User: An arginine juts from a helix at the centre of this site, with another arginine beside it. The target is the molybdopterin synthase sulfur carrier subunit from Actinomycetes, and the binder is an antibody Fv.

Target: MQVIRVHYWAAARSAAGVAEEDVDVPGPVTLADLRADLVRRHPESDRLADVIKVCSVVIGDRPVSSSDPGSVLVEPGDTVEFLPPFAGG

Starting design: VH: QVQLVQSGAEVKKPGASVKVSCKGSGYTFTDYYMHWVRQAPGQRLEWIGEIEPEKGATKYNQKFKGRVTLTVDISASTAYMELSSLRSEDTAVYYCARMPRFGIQYLDIWGQGTLVTVSS VL: DVVMTQSPLSLPVTPGEPASISCRSSQSIDDLDDFDFLNWYLQKPGQSPQLLIYGISNRASGVPDRFSGSGSGTDFTLKISRVEAEDVGVYYCMQVGIKSSTFGQGTKVEIK

Here is the predicted structure of the unmutated complex.
């Protein structure tokens, strides 16, 4: 079983209703596909879709600099951090 | 071969409940959402809801909210749809259909359908 | 909820001629973010529905290239460049969304 770990911070944590979760994956997935799955598995949240789209993303210790999440690959064993913008920042 | 095999036809009285099963084979069950769709005789397809099989998260068409429950049994690779407080207008063929969790979202494989007849 | 409206609802066709089916959504598919999708299904008489086009324009495996999909925003089209007798049935567009999913009313294609 292959797993990606997800951590939610600040407004993303509130929107998801959890600080972290594991996602079973068949292999590498794009960041775009991962975000879609995370939103779909939290149907009780009205806010996660909007918040997650504006989050900065860190995979392992590497910030994601690409503006196209469909071009960013997440590997099994990675940890993905969702960091929404701060107020005033 | 990827298959979704549904339980057999049911005849029910108004006010009863029905539980339809959908067994997946030939694929990794938890890699796919399961959708339920119905079609009354001569009518359009109508989406009922979906269930995410790993977490068990559900979405329902608001028309059925409060009467429908979707569940899965991962160890049996089987999804279930239970519809309660049946009425004659619930007479329909009920389909399960799977959707990839990752990539473009579409219903790629459908079950054979289960006729549920609600009559007095 | 997104409402999907198909036009026409009934489409009698002559074999060998082109056919076109319109599907309109009440909300822009482009504006709903990366999480919403538009697909087309064919239900032949007496059968379960089968996937025809996914993600607006991608043909499913085994679907002849006379079928094509296009569109953006709220307006989507399925075209059959040359209708064959085996193409009869009811065609549905479907929106798959975060909160809910919705089928169009269906377009019944039949030989005239």
């Amino acid at each position: 079983m292959q797993v990606i770990r997800v951590h939610y911070w600040a407004a993303a944590r509130s929107a998801a209703g959890v600080a972290e979760e594991d996602v079973d994956v068949p292999g590498p997935v794009t960041l775009a596909d991962l975000r879609a799955d995370l939103v779909r598995r939290h149907p009780e949240s009205d806010r996660l879709a909007d918040v997650i789209k504006v989050c900065s993303v860190v995979i392992g210790d590497r910030p994601v600099s690409s503006s196209d999440p469909g071009s960013v690959l997440v590997e099994p064993g990675d940890t993905v951090e969702f960091l929404p913008p701060f107020a005033g920042g | 071969q990827v298959q979704l095999v549904q339980s057999g036809a049911e005849v029910k009285k108004p006010g009863a409940s029905v539980k339809v099963s959908c067994k997946g084979s030939g694929y990794t069950f938890t890699d796919y959402y399961m959708h339920w769709v119905r079609q009354a005789p001569g009518q359009r397809l109508e989406w009922i809801g979906e269930i995410e099989p790993e977490k068990g998260a559900t979405k329902y068409n608001q028309k059925f909210k409060g009467r429908v429950t979707l569940t899965v049994d991962i160890s049996a690779s089987t999804a279930y749809m239970e519809l309660s407080s049946l009425r004659s207008e619930d007479t329909a063929v009920y389909y399960c259909a799977r959707m990839p969790r990752f990539g473009i979202q579409y219903l790629d494989i459908w079950g054979q359908g289960t006729l549920v007849t609600v009559s007095s | 909820d997104v409402v999907m409206t198909q036009s026409p609802l009934s489409l009698p066709v002559t074999p060998g001629e082109p056919a076109s089916i319109s599907c309109r959504s009440s909300q822009s598919i482009d504006d709903l973010d990366d999480f919403d999708f538009l697909n087309w299904y064919l239900q032949k008489p007496g059968q379960s529905p089968q996937l025809l086009i996914y993600g607006i324009s991608n043909r499913a495996s085994g679907v002849p290239d006379r079928f094509s999909g296009s569109g953006s925003g709220t307006d989507f089209t399925l075209k059959i460049s040359r209708v064959e007798a085996e193409d009869v049935g009811v065609y549905y567009c479907m929106q798959v969304g975060i909160k809910s999913s919705t089928f169009g009313q269906g377009t019944k294609v039949e030989i005239k």

How should I read the trials?

Model: Every structure and every shift in binding is a prediction, not a measurement. Each trial is compared with the baseline, the best design so far. H: and L: mark the binder's heavy and light chains, target residues have no prefix, and numbering is sequential along each chain.

User: What happens with threonine in place of L:Phe35?

Model: This CDR-L1 ring rests against Ala36, Val39, Ala49 and Lys53 on the target's helices. The variant is a poorer predicted binder. Threonine makes no lasting contact, while the H:Gln105 hydrogen bond to Arg40 and the L:Lys99 salt bridge to Asp46 disappear. Which loss matters is unclear.

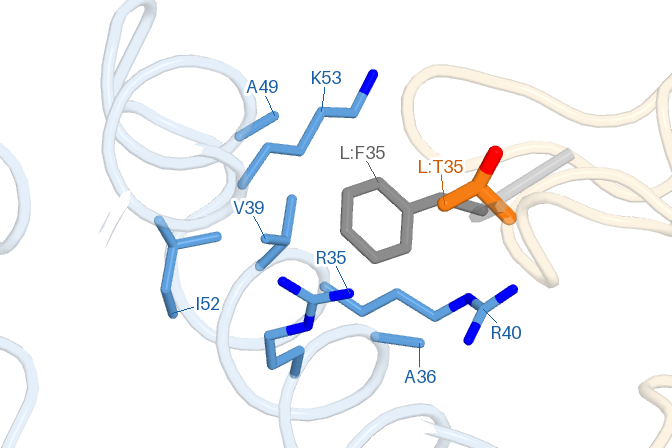
Threonine (orange) in place of L:Phe35 (gray), with target residues including Ala36, Val39 and Lys53 in blue. These views use one predicted model apiece and draw its polar contacts as dashes; the text follows the consensus of the predictions, so the two can differ.

User: And aspartate in place of H:Lys55?

Model: The lysine, in CDR-H2, lies against Arg41. This change is expected to hurt. Aspartate falls out of contact, H:Glu54 loses its salt bridge to Arg41, and H:Tyr33 leaves Asp37 and Arg40. Another acid may unsettle an already acidic loop.

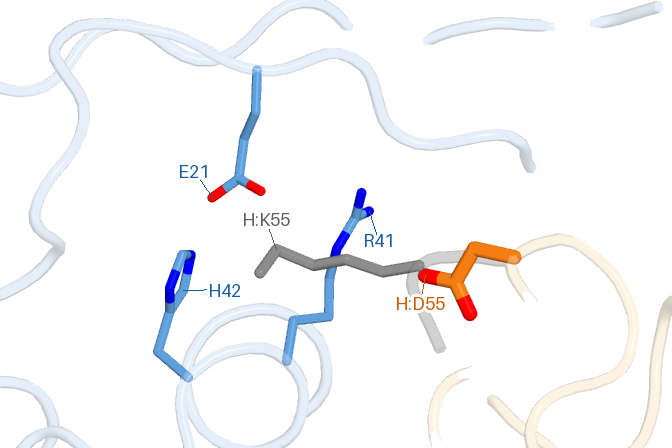
Aspartate in place of H:Lys55, with Glu21, Arg41 and His42.

User: What about serine in place of L:Phe35?

Model: This removes the same ring from the patch around Ala36 and Val39. The prediction comes out about level, so the baseline stays. Serine has no stable partner, but L:Ile98 reaches Ala36 and H:Glu52 meets Arg41. The ring seems dispensable, though the contacts do not clearly explain why serine and threonine differ.

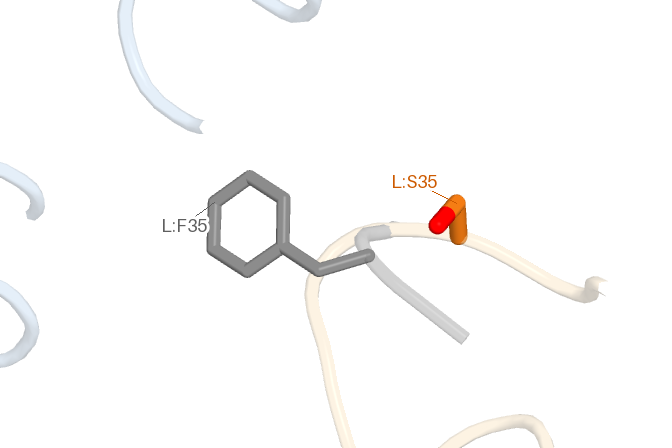
Serine in place of L:Phe35, with the old binder overlaid on the new pose.

User: Leucine in place of L:Ile98?

Model: The isoleucine, in CDR-L3, touches Val39. Predicted binding is essentially unchanged, and isoleucine stays. Leucine touches the same valine, so either hydrophobic shape probably serves.

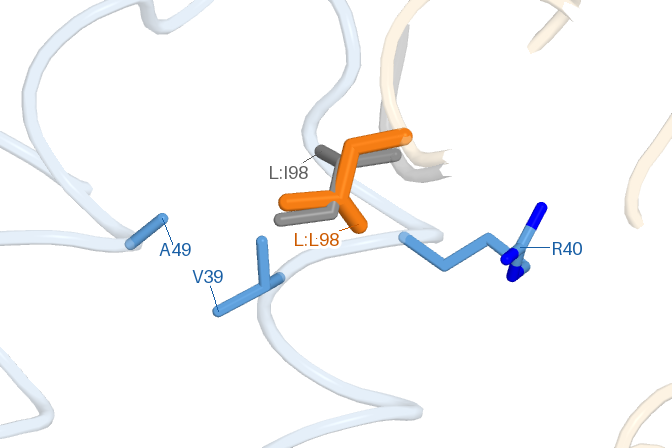
Leucine in place of L:Ile98, with Val39, Arg40 and Ala49.

User: How does alanine in place of H:Thr58 fare?

Model: This CDR-H2 threonine only grazes Pro43. The variant comes out ahead in the prediction and becomes the baseline. Alanine also just brushes Pro43, so the contacts leave the gain unexplained.

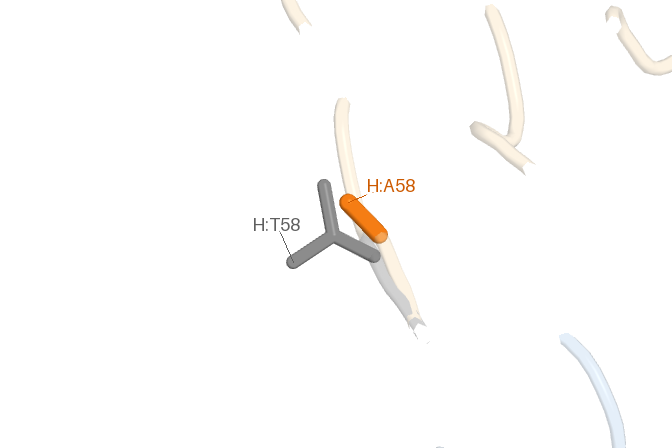
Alanine in place of H:Thr58, with no target residue near enough to draw.

User: And lysine in place of H:Arg101?

Model: This CDR-H3 arginine forms a salt bridge with Asp37, close to the like charge of Arg41. The variant is a far poorer predicted binder. Lysine stays near Arg41 but loses the bridge. Arginine's longer reach and broad, flat tip may provide a fit that charge alone cannot.

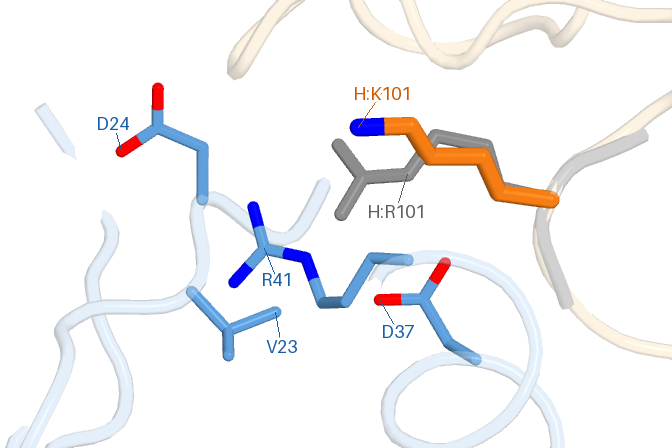
Lysine in place of H:Arg101, with Asp37 and Arg41.

User: What about tyrosine in place of H:Asp31?

Model: The aspartate, in CDR-H1, scarcely reaches Pro26. The change is expected to help greatly and is carried forward. Tyrosine lies against Val25 and Pro26, probably covering nonpolar loop surface that a short acid leaves exposed. Elsewhere, H:Glu52 gains a salt bridge to Arg41, and H:Glu54 meets Val23 while escaping the like charge of Asp24.

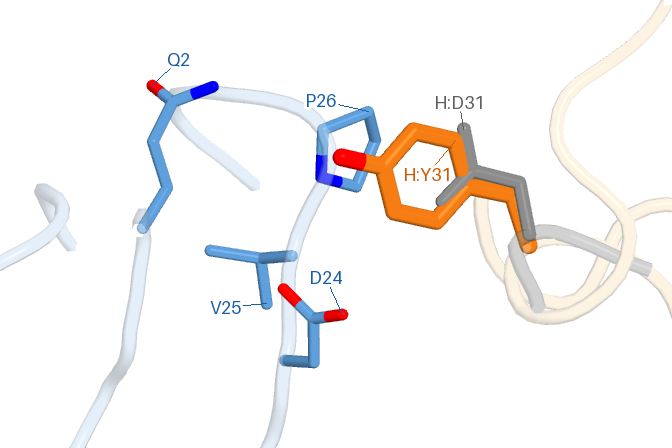
Tyrosine in place of H:Asp31, with Asp24, Val25 and Pro26.

User: Suppose we combine aspartate in place of H:Glu52 with arginine in place of H:Lys55?

Model: Both original residues touch Arg41, the glutamate through a salt bridge and the lysine through a hydrogen bond to its backbone. The pair comes out behind in the prediction. Aspartate loses contact, the new arginine brings its charge against Arg41, and H:Ala57 leaves Arg41 and Pro43. Shorter reach and repulsion are both plausible causes, and this trial cannot separate them.

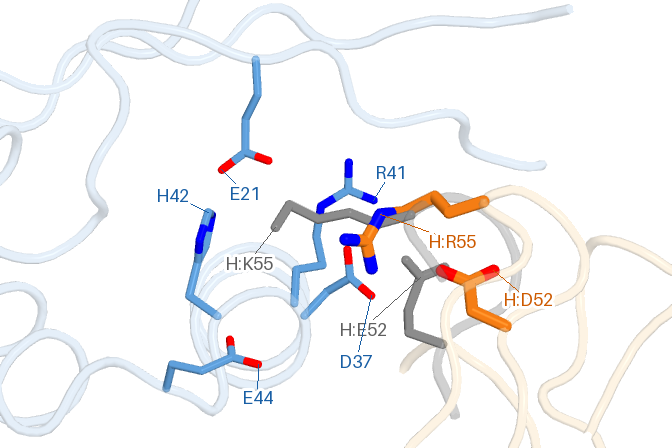
Aspartate in place of H:Glu52 and arginine in place of H:Lys55, with Asp37, Arg41 and His42.

User: Phenylalanine in place of H:Tyr33?

Model: This CDR-H1 tyrosine hydrogen-bonds to Asp37 and leans on Arg40. The result is a poorer predicted binder. Phenylalanine still meets Arg40 but cannot make the hydrogen bond, suggesting that this charged patch prefers a polar tip.

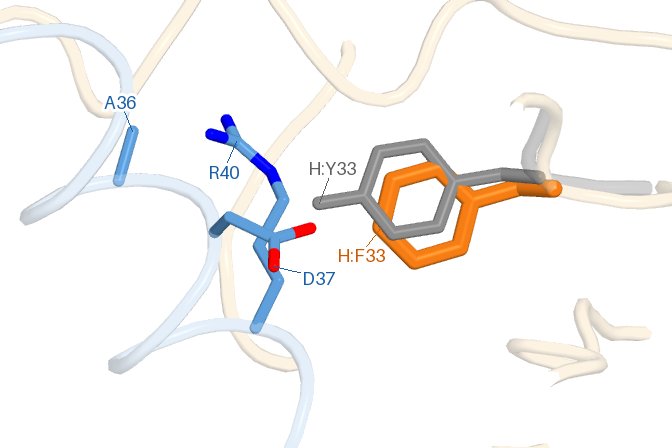
Phenylalanine in place of H:Tyr33, with Ala36, Asp37 and Arg40.

User: What does serine in place of H:Phe102 do?

Model: This CDR-H3 ring sits between Val25, Pro26 and Val29 on a loop and Asp33 and Asp37 on a helix. The variant comes out far behind in the prediction. Its modelled placement is too uncertain for contacts to be read, but losing so much nonpolar bulk may remove an anchor.

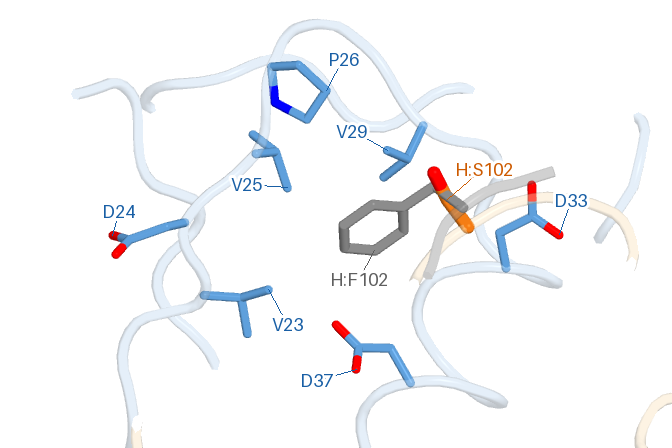
Serine in place of H:Phe102, with Val25, Pro26, Val29 and Asp33.

User: And asparagine in place of H:Tyr31?

Model: The tyrosine covers Val25 and Pro26. Replacing it is expected to hurt. Asparagine keeps only Pro26, and the H:Glu52 bridge to Arg41 goes. As with aspartate, a small polar side chain seems to cover too little of the loop.

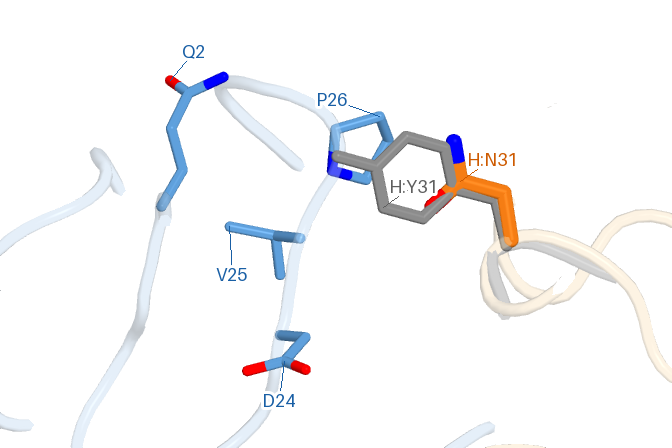
Asparagine in place of H:Tyr31, with Asp24, Val25 and Pro26.

User: How about lysine in place of H:Arg101 together with arginine in place of L:Phe35?

Model: H:Arg101 bridges to Asp37, while the ring touches Arg35, Ala36, Val39, Ala49 and Lys53. The prediction is roughly a tie, so neither change is kept. Lysine loses the Asp37 bridge, but the new arginine pairs with Asp33 and rests on Ala32 and Ala36. Since lysine alone fares so badly on an earlier baseline, the light-chain change may be compensating.

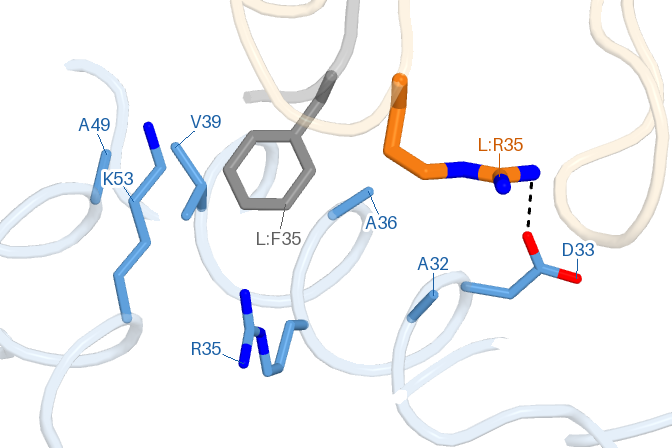
Arginine in place of L:Phe35, with Ala32, Asp33 and Ala36.

User: Alanine in place of H:Phe102?

Model: The ring fills the space between the Val25 loop and the Asp37 helix. This change is expected to hurt badly. Alanine merely skims Val29 and Asp33, and CDR-H2 loses contacts with Val23 and Arg41. Together with serine, it suggests that the position needs bulk.

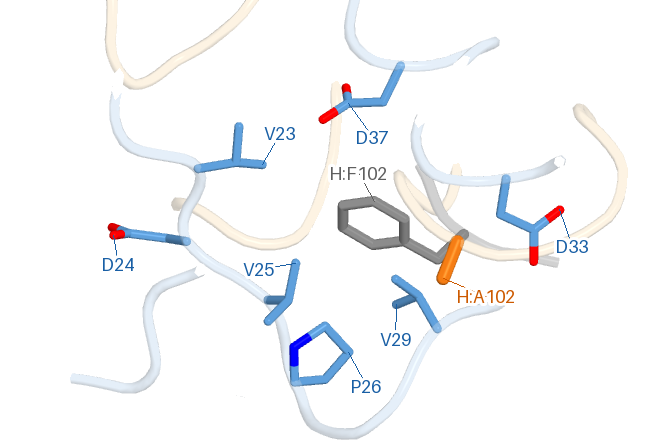
Alanine in place of H:Phe102, with Val25, Val29, Asp33 and Asp37.

User: What about glutamate in place of H:Tyr33 with arginine in place of L:Asp33?

Model: The tyrosine bonds to Asp37 and touches Arg40, while the CDR-L1 aspartate hardly reaches Lys53. This design is a better predicted binder, and both changes enter the baseline. Glutamate forms a salt bridge with Arg40, whereas the new arginine only grazes Ala32. H:Lys59 also bonds to the Arg40 backbone, and L:Lys99 regains its bridge to Asp46. Charge pairing at Arg40 is a plausible reason, but neither change is tested alone.

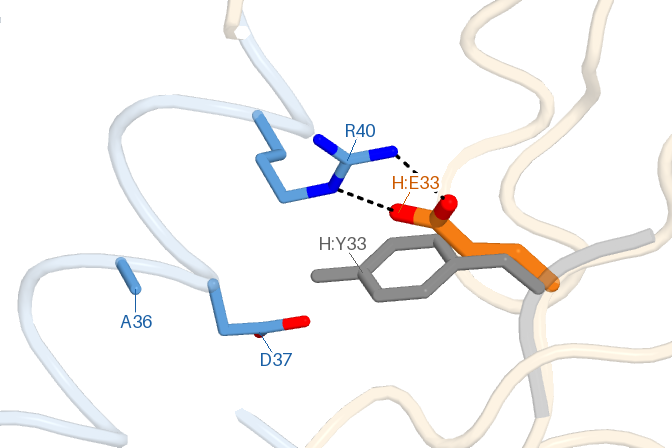
Glutamate in place of H:Tyr33, with Ala36, Asp37 and Arg40.

User: And lysine in place of H:Arg101 on this baseline?

Model: The arginine still lies against Asp37 and bridges to it. The variant comes out far behind in the prediction. Here lysine keeps the bridge, yet H:Glu52 and H:Lys55 lose their bonds to Arg41, as does H:Lys59 to Arg40. Arginine's shape may therefore help seat the surrounding interface.

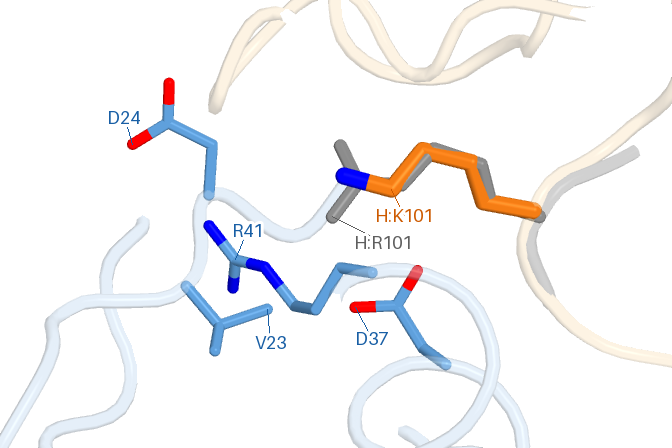
Lysine in place of H:Arg101, with Asp24, Asp37 and Arg41.

User: Which design is best overall?

Model: It carries tyrosine in place of H:Asp31, glutamate in place of H:Tyr33, alanine in place of H:Thr58 and arginine in place of L:Asp33. It is a far better predicted binder than the start, with a confidently modelled interface.

Final design: VH: QVQLVQSGAEVKKPGASVKVSCKGSGYTFTYYEMHWVRQAPGQRLEWIGEIEPEKGAAKYNQKFKGRVTLTVDISASTAYMELSSLRSEDTAVYYCARMPRFGIQYLDIWGQGTLVTVSS VL: DVVMTQSPLSLPVTPGEPASISCRSSQSIDDLRDFDFLNWYLQKPGQSPQLLIYGISNRASGVPDRFSGSGSGTDFTLKISRVEAEDVGVYYCMQVGIKSSTFGQGTKVEIK

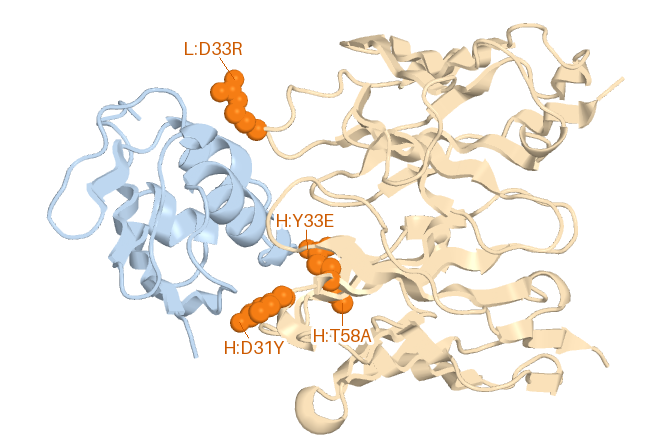
The whole final complex, with the target pale blue, the binder pale orange and the changed side chains as orange spheres.

User: So what does this target want from a binder?

Model: The predictions favor aromatic bulk against Val25 and Pro26, supplied by H:Phe102 and H:Tyr31, and the arginine H:Arg101 facing Asp37. They also favor polar partners for the target's arginines. In the best design, H:Glu33 and H:Glu50 pair with Arg40, H:Glu52 and H:Glu54 pair with Arg41, and H:Lys55 bonds to the Arg41 backbone. The light chain looks more tolerant, accepting leucine in place of L:Ile98 and serine, though not threonine, in place of L:Phe35.

The predictions argue against small side chains replacing H:Phe102 or H:Tyr31, a purely nonpolar ring replacing H:Tyr33, and aspartate in place of H:Lys55. They also disfavor lysine in place of H:Arg101 as a lone change, even when its salt bridge survives.